Engineer: The target is fumarylpyruvate hydrolase: MTNIQNIYCVGRNYVLHAKELNNKVPTSPFLFSKPSHALVEAAGQEVLLPGDRGSVHYEVELVVRIGKSYKKGMTVDELVDQMAIGIDFTLRDVQTELKKKAYPWLLAKGFPNSALLSRFVDFPGEEECKKGNFALVKNGEQVQLGNIKNLIFDLQTIIDFTSVHFGLGEGDIIFTGTPEGVGEIKNGDELSLLWKEEVLGQCSIKLG

The starting nanobody, numbered sequentially, is: EVQLVESGGGLVQAGGSLRLSCVASGITYGLRYIAWYRQPPGNERDWVATIKRGIRGYADSVKGRFTVSRDNAKNTLYLQMNSLEPEDTATYYCWDYIHLIWGQGTLVTVSS

Backbone model:
Amino acid sequence: MTNIQNIYCVGRNYVLHAKELNNKVPTSPFLFSKPSHALVEAAGQEVLLPGDRGSVHYEVELVVRIGKSYKKGMTVDELVDQMAIGIDFTLRDVQTELKKKAYPWLLAKGFPNSALLSRFVDFPGEEECKKGNFALVKNGEQVQLGNIKNLIFDLQTIIDFTSVHFGLGEGDIIFTGTPEGVGEIKNGDELSLLWKEEVLGQCSIKLG
Amino acid sequence: EVQLVESGGGLVQAGGSLRLSCVASGITYGLRYIAWYRQPPGNERDWVATIKRGIRGYADSVKGRFTVSRDNAKNTLYLQMNSLEPEDTATYYCWDYIHLIWGQGTLVTVSS
């Protein structure tokens, strides 16, 4: 992973995902971040995740890369140059305890290897993206299927919100939310990240 | 500075109609990110209606009775409320979900 700057993540951005975790649909974009040390590429290798801090859950997400410095009025198509399919790995039991205390989610979301990415491909434009599905296949079974047409806050809203409150520049990436179907990772799981039925990345998981 | 000012609330009999207005000033993204919410007495604010990229969305409780629209030249978002029911009694707000700004609200009271 070269030249990635900030890692922004949007939570609760698909209605059915919010419902499956008993969350209210948010009234504005709901962002958190992951440290750069969380990045890992799904390049066919074994990926180590924590095995001693409760369950680890997968969350497949379409990821956009910002190709230049944001200026107000720029469209998604002007600003985003590449995309990938990623997994927002989450220590779910840890997250549940943080939610009970109204604490920030960094401990549950920001651990090493928690930002898994496929290879990047050229961003085809927002409207073209709506014609394609992204998916997670686990052990040969499709466990999540998503399409950005179902985002609560669309890509343009995410970009405008993020720039207003946090800033956006070249090399920033945004995990744009996960659809329903999140679930637990088991030791030895084999994961494939798909865009329009093409495999963009693969890895196996070791819990330890 | 973004400011949102709602108007058009009042007392109306069940079955009646009202049209609410939300005039925005200091907006930088036009009316793109402004939605209608309402707060019934003693309750939390609930989403009512949004226009997102030209597509109108409504809460189930108001579908078919309420219509959201906008006039970009006047920086005004509208909520046409027909067939009003007592449960529509609430303070109605505009919400700018980019700048995180609420308007002051306008009270609608529907008598049975």

Analyst: All structures and outcomes here are computed predictions, not measurements.

Engineer: The first candidate combines Y33Q, R53N and L100H. In CDR1, Tyr33 contacts target Thr157 and hydrogen-bonds to Asp160. In CDR2, Arg53 forms salt bridges with target Glu126, Glu127 and Asp154, near the like-charged Lys130. In CDR3, Leu100 rests against target Phe161 and His165.

Analyst: It ranks far worse than the start, with no reliable binding arrangement predicted. Any of the three could be responsible.

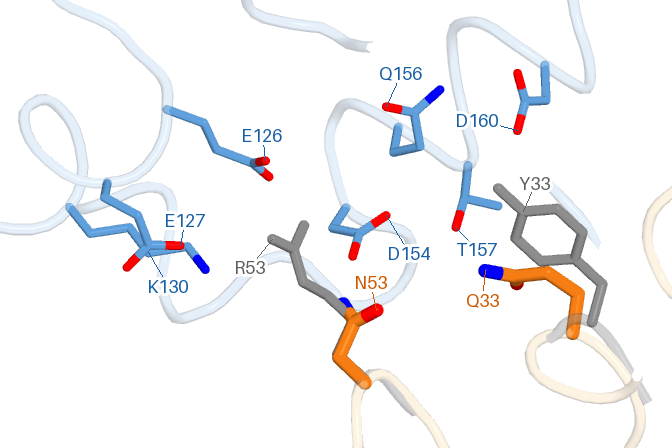
R53N and Y33Q overlaid on the earlier pose near target Glu126, Asp154 and Asp160, with old side chains gray, new ones orange and target residues blue. These views use one predicted model apiece and draw its polar contacts as dashes; the text counts only contacts that most of the models share.

Engineer: What about L100H alone, at that Phe161 and His165 contact?

Analyst: Again far worse, with no dependable placement. This patch probably prefers leucine's nonpolar shape to a polar ring. The mutation could account for the previous result by itself.

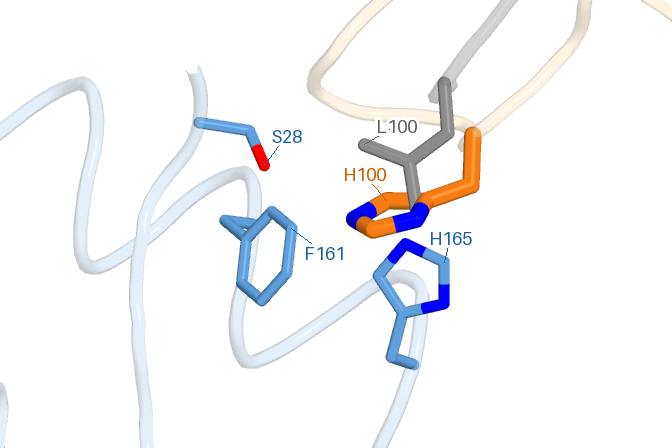
L100H with target Phe161 and His165.

Engineer: Next are Y33K, W95T and I98L. Besides Tyr33, these replace two CDR3 residues: Trp95, which lies against target Thr27 and hydrogen-bonds to its backbone, and Ile98, which contacts target Asp160, Phe161 and Val164 and makes a backbone hydrogen bond to His165.

Analyst: The ranking is far worse, and the pose uncertain. Removing two aromatic rings may cost too much packing.

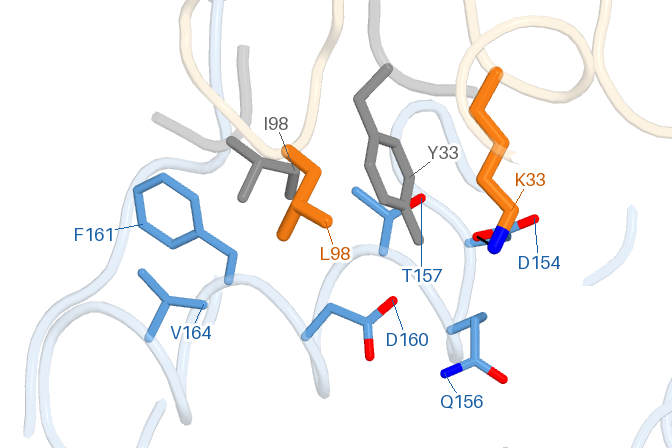
I98L and Y33K with target Thr157, Asp160, Phe161 and Val164.

Engineer: And Y29S, Y33F and Y97F? CDR1's Tyr29 hydrogen-bonds to target Tyr70 and touches Lys72, Asp160 and Val164. CDR3's Tyr97 meets target Ser28, Phe153 and Thr157.

Analyst: This ranks far worse, without a credible pose. Losing the ring at 29 or Tyr33's hydrogen-bonding hydroxyl might explain it.

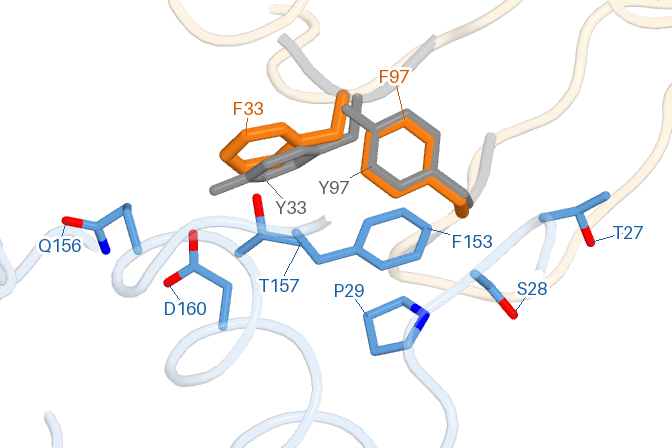
Y97F and Y33F with target Ser28, Phe153, Thr157 and Asp160.

Engineer: How do Y33W, Y97R and L100I fare? The first two replace the tyrosines flanking target Thr157, the third the leucine against Phe161.

Analyst: Far worse than the start, with no clear placement. Extra bulk, a charge beside target Phe153 or altered branching could each disturb the fit.

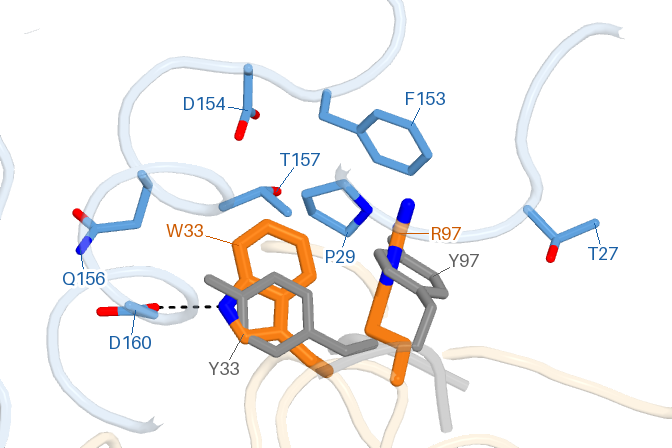
Y97R and Y33W with target Phe153, Thr157 and Asp160.

Engineer: Take Y29R, R32K and R53S. These replace the ring on target Val164, a CDR1 arginine grazing Gln156 and Asp160, and the salt-bridging Arg53.

Analyst: They rank far worse, and no trustworthy complex emerges. Lost packing at 29 is one possibility, lost charge pairing another.

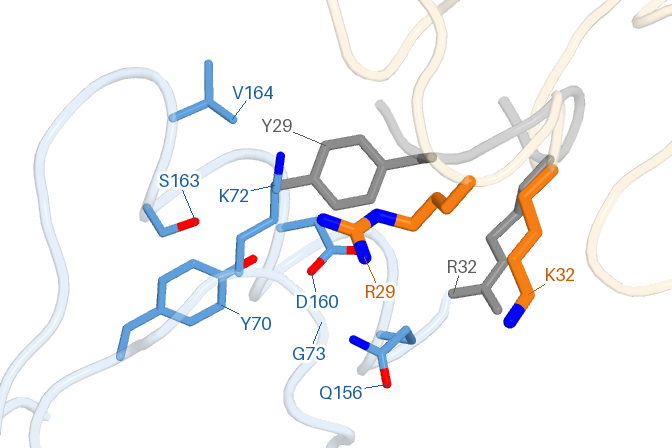
Y29R and R32K overlaid on the earlier pose near target Tyr70, Lys72, Asp160 and Val164.

Engineer: Now K52L, I55K and Y97I. In CDR2, Lys52 hydrogen-bonds to target Ile152's backbone, while Ile55 has no stable contact. Tyr97 lies against target Ser28, Phe153 and Thr157.

Analyst: This ranks better, so all three carry forward into the current lead. Ile97 keeps the Ser28 and Phe153 contacts and adds a backbone hydrogen bond to Ser28. Leu52 only brushes target Ile152 and Thr157, and Lys55 makes no lasting contact. Trp95 also bonds to Ser28, while Arg53 meets target Gln156 and leaves Lys130. A smaller residue at 97 may let the loops settle together, though no mutation is isolated.

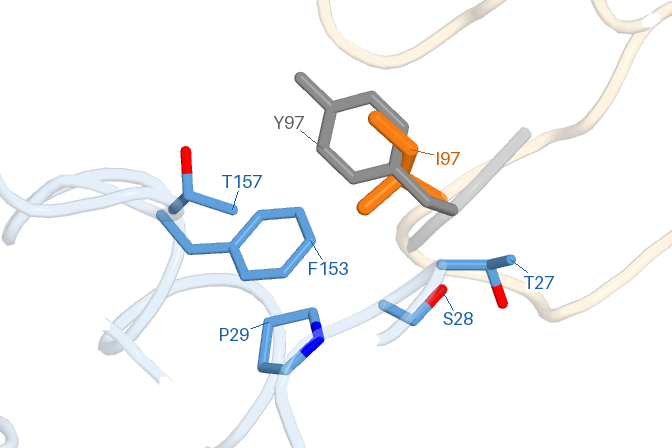
Y97I with target Ser28, Phe153 and Thr157.

Engineer: What about I34M, G54D and H99T? Ile34 in CDR1 and Gly54 in CDR2 lack steady contacts, and CDR3's His99 just skims target Val164 and His165.

Analyst: The candidate ranks far worse than the current lead, with no reliable pose. Those sparse contacts don't explain why.

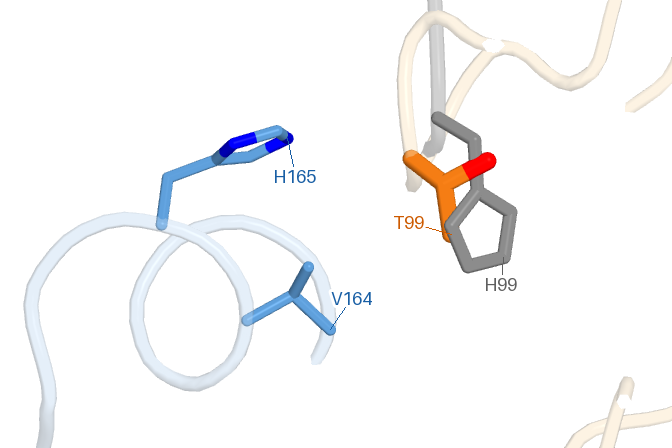
H99T with target Val164 and His165.

Engineer: And Y29F alone? It removes the hydroxyl from the ring that bonds to target Tyr70 and touches Lys72, Asp160 and Val164.

Analyst: It ranks better and joins the current lead. Phe29 stays against Asp160 and Val164, without the Tyr70 bond or Lys72 contact. Nonpolar packing apparently matters more here than that hydrogen bond.

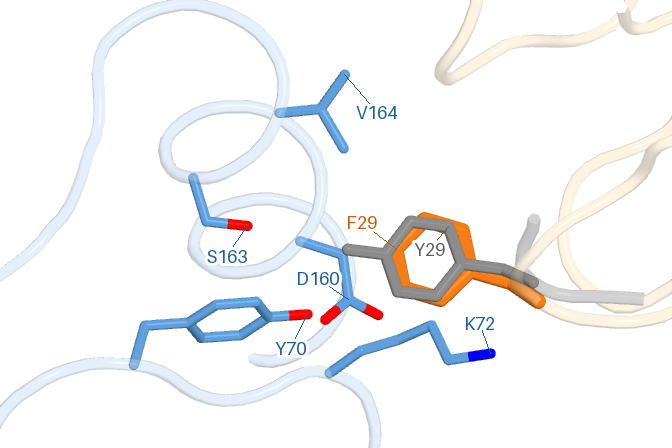
Y29F with target Tyr70, Lys72, Asp160 and Val164.

Engineer: Next come R32L in CDR1, with G54E and R56I in CDR2. None of the old residues consistently touches the target now.

Analyst: The ranking is better, and all three are kept. The new residues make no steady contacts either. Elsewhere, binder Thr28 gains a backbone hydrogen bond to target Lys72, Leu52 meets target Phe153, and Arg53 loses its Glu126 salt bridge. The benefit may be indirect, through loop shape or reduced positive charge.

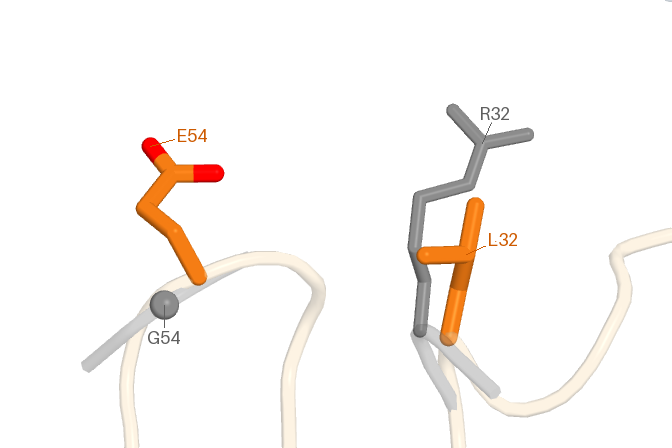
R32L and G54E, with no target residue close enough to draw.

Engineer: Consider F29Y, L52R and I97M. Phe29 now contacts target Lys72, Asp160 and Val164. Leu52 and Ile97 both touch target Phe153, and Ile97 bonds to Ser28.

Analyst: That ranks far worse than the current lead. Tyr29 keeps only Lys72. Arg52 retains Phe153 and bonds to target Ile152's backbone, while Arg53 pairs with Asp160. Met97 adds target Pro29 and Thr157, but both hydrogen bonds to Ser28 disappear, as does binder Thr28's packing on Lys72. These losses seem to outweigh the gains.

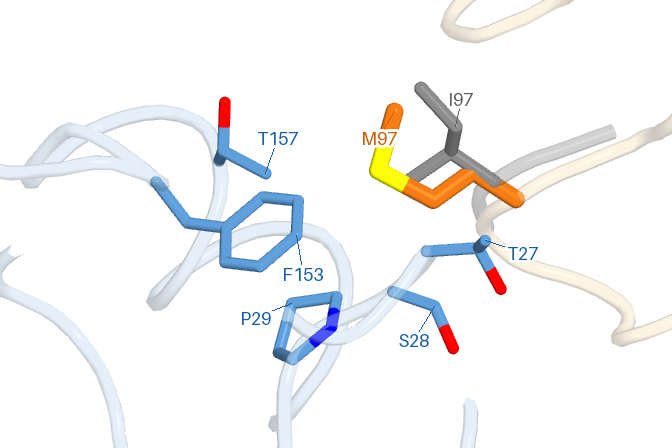
I97M with target Ser28, Pro29, Phe153 and Thr157.

Engineer: What of Y33S, R53L and I97E? Tyr33 still bonds to target Asp160, Arg53 rests on Gln156, and Ile97 on Ser28 and Phe153.

Analyst: They rank far worse, leaving the placement uncertain. Serine probably cannot match tyrosine's reach, and glutamate may suit Phe153 poorly.

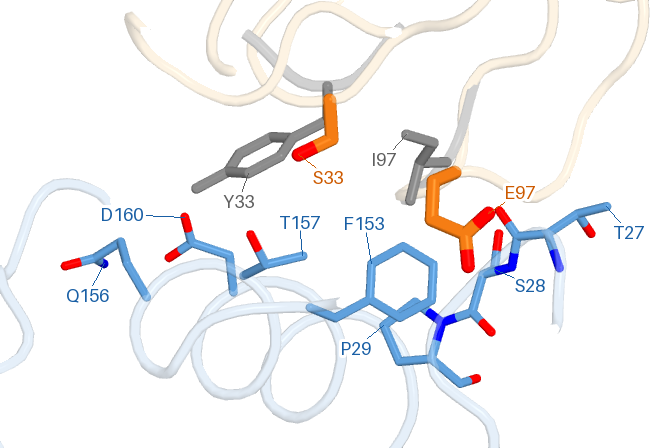
I97E and Y33S overlaid on the earlier pose near target Ser28, Phe153 and Asp160.

Engineer: And Y33R, R53H and I97N, replacing those same contacts?

Analyst: Also far worse, without a convincing pose. Arginine could in principle pair with target Asp160, but that may not make up for losing both Tyr33's ring and Ile97's nonpolar surface.

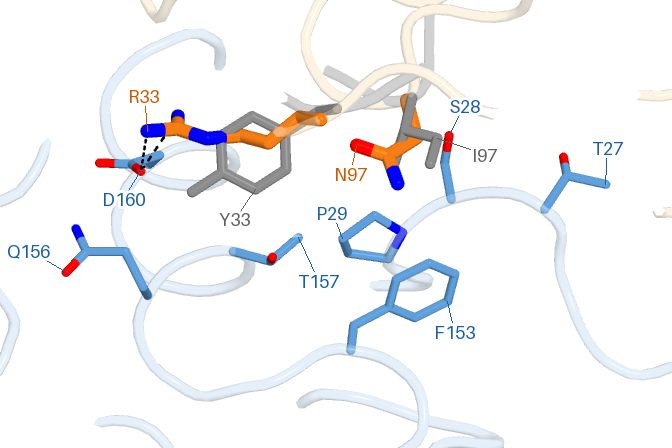
I97N and Y33R with target Ser28, Phe153 and Asp160.

Engineer: Then Y33E, I97M and L100F, changing the contacts with target Asp160, Phe153 and Phe161 respectively?

Analyst: No dependable complex is predicted, and it ranks far worse. Glu33 might repel Asp160, and Phe100 might crowd its site.

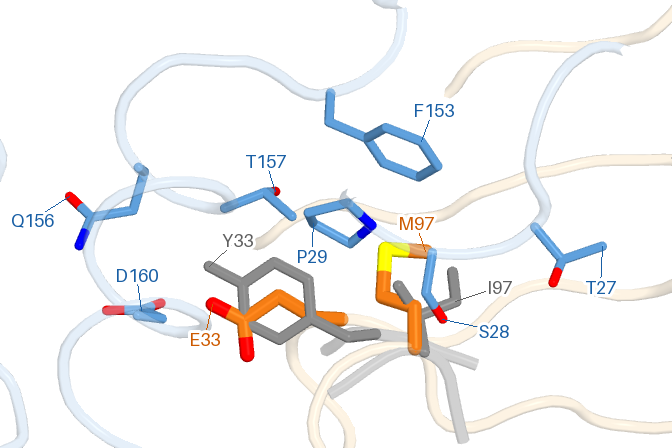
I97M and Y33E with target Phe153, Thr157 and Asp160.

Engineer: How about T28S, I56T and I97F? CDR1's Thr28 touches target Lys72 and bonds to it through the backbone. Ile56 has no steady partner, and Ile97 holds target Ser28 and Phe153.

Analyst: The result ranks far worse. Binder Ser28 keeps the bond but not the packing, and Thr56 finds no partner. Phe97 adds target Thr157, yet both bonds to target Ser28 vanish, along with Leu52's Phe153 contact and Ile98's Asp160 contact. As with tyrosine and methionine, a longer side chain at 97 may hold the loops apart.

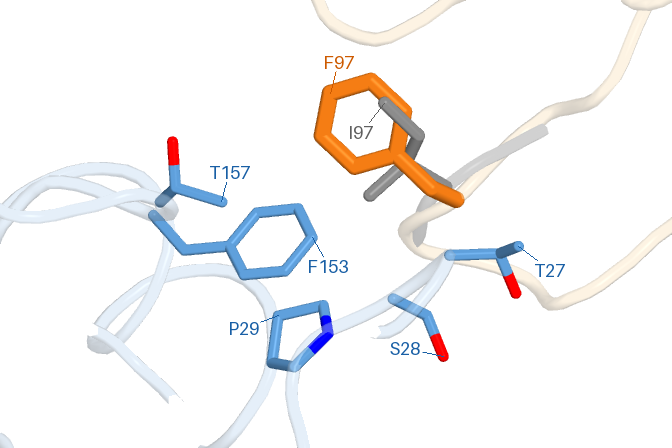
I97F with target Ser28, Phe153 and Thr157.

Engineer: And T28D, L52Q and R53L, whose old residues contact target Lys72, Phe153 and Gln156 respectively?

Analyst: This ranks worse than the current lead. Asp28 only grazes Lys72 despite their opposite charges, Gln52 skims Phe153 and its neighbors, and Leu53 retains Gln156. Looser packing at 28 and 52 is a plausible cause.

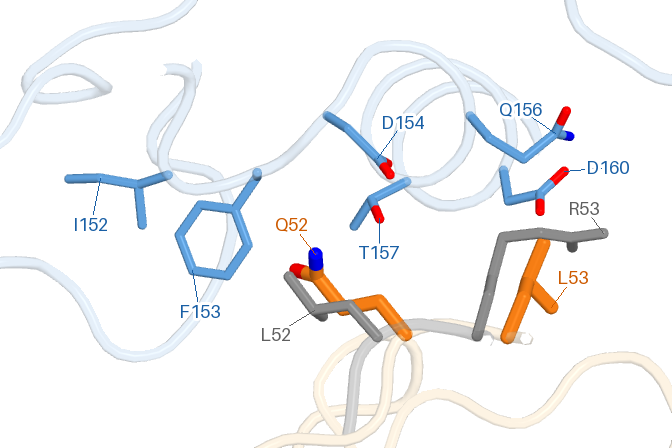
L52Q and R53L with target Phe153, Asp154 and Gln156.

Engineer: Which design is best overall?

Analyst: The one carrying Y29F, R32L, K52L, G54E, I55K, R56I and Y97I. It ranks far better than the start, with moderate confidence in its predicted interface: EVQLVESGGGLVQAGGSLRLSCVASGITFGLLYIAWYRQPPGNERDWVATILREKIGYADSVKGRFTVSRDNAKNTLYLQMNSLEPEDTATYYCWDIIHLIWGQGTLVTVSS

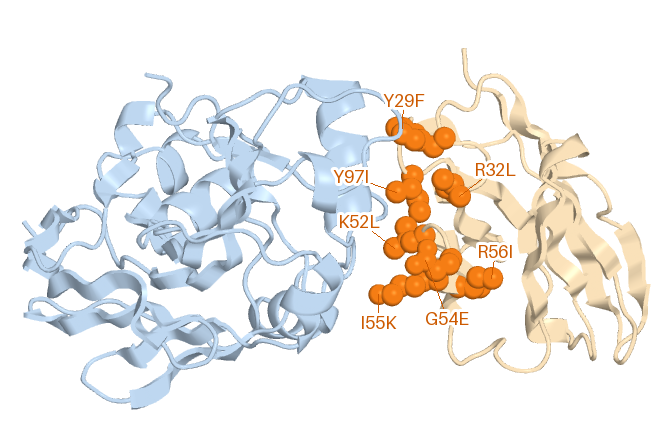
The whole final complex, with the target pale blue, the binder pale orange and the changed side chains as orange spheres.

Engineer: What does this target want from a binder?

Analyst: The predictions favor nonpolar packing along the target helix bearing Asp160, Phe161, Val164 and His165, supplied by binder Phe29, Ile98 and Leu100. Single mutations support phenylalanine over tyrosine at 29, and leucine over histidine at 100.

The remaining preferences are less certain. Tyr33 offers a ring and a hydrogen bond to target Asp160, and every candidate replacing it ranks far worse, always alongside other mutations. Compact Ile97 and aromatic Trp95 hold the target's Thr27 and Ser28 loop, while Ile97 and Leu52 cover Phe153. Binder Thr28 meets target Lys72, and Arg53 meets Gln156. In the framework, Tyr37 touches target Thr27 and Glu44 pairs with Lys24. Binder Lys55 ends up near the like-charged target Lys130, a possible liability.

The predictions argue against polar replacements at the nonpolar contacts, longer side chains at 97, and giving up the hydrogen bonds to target Ser28 for extra packing.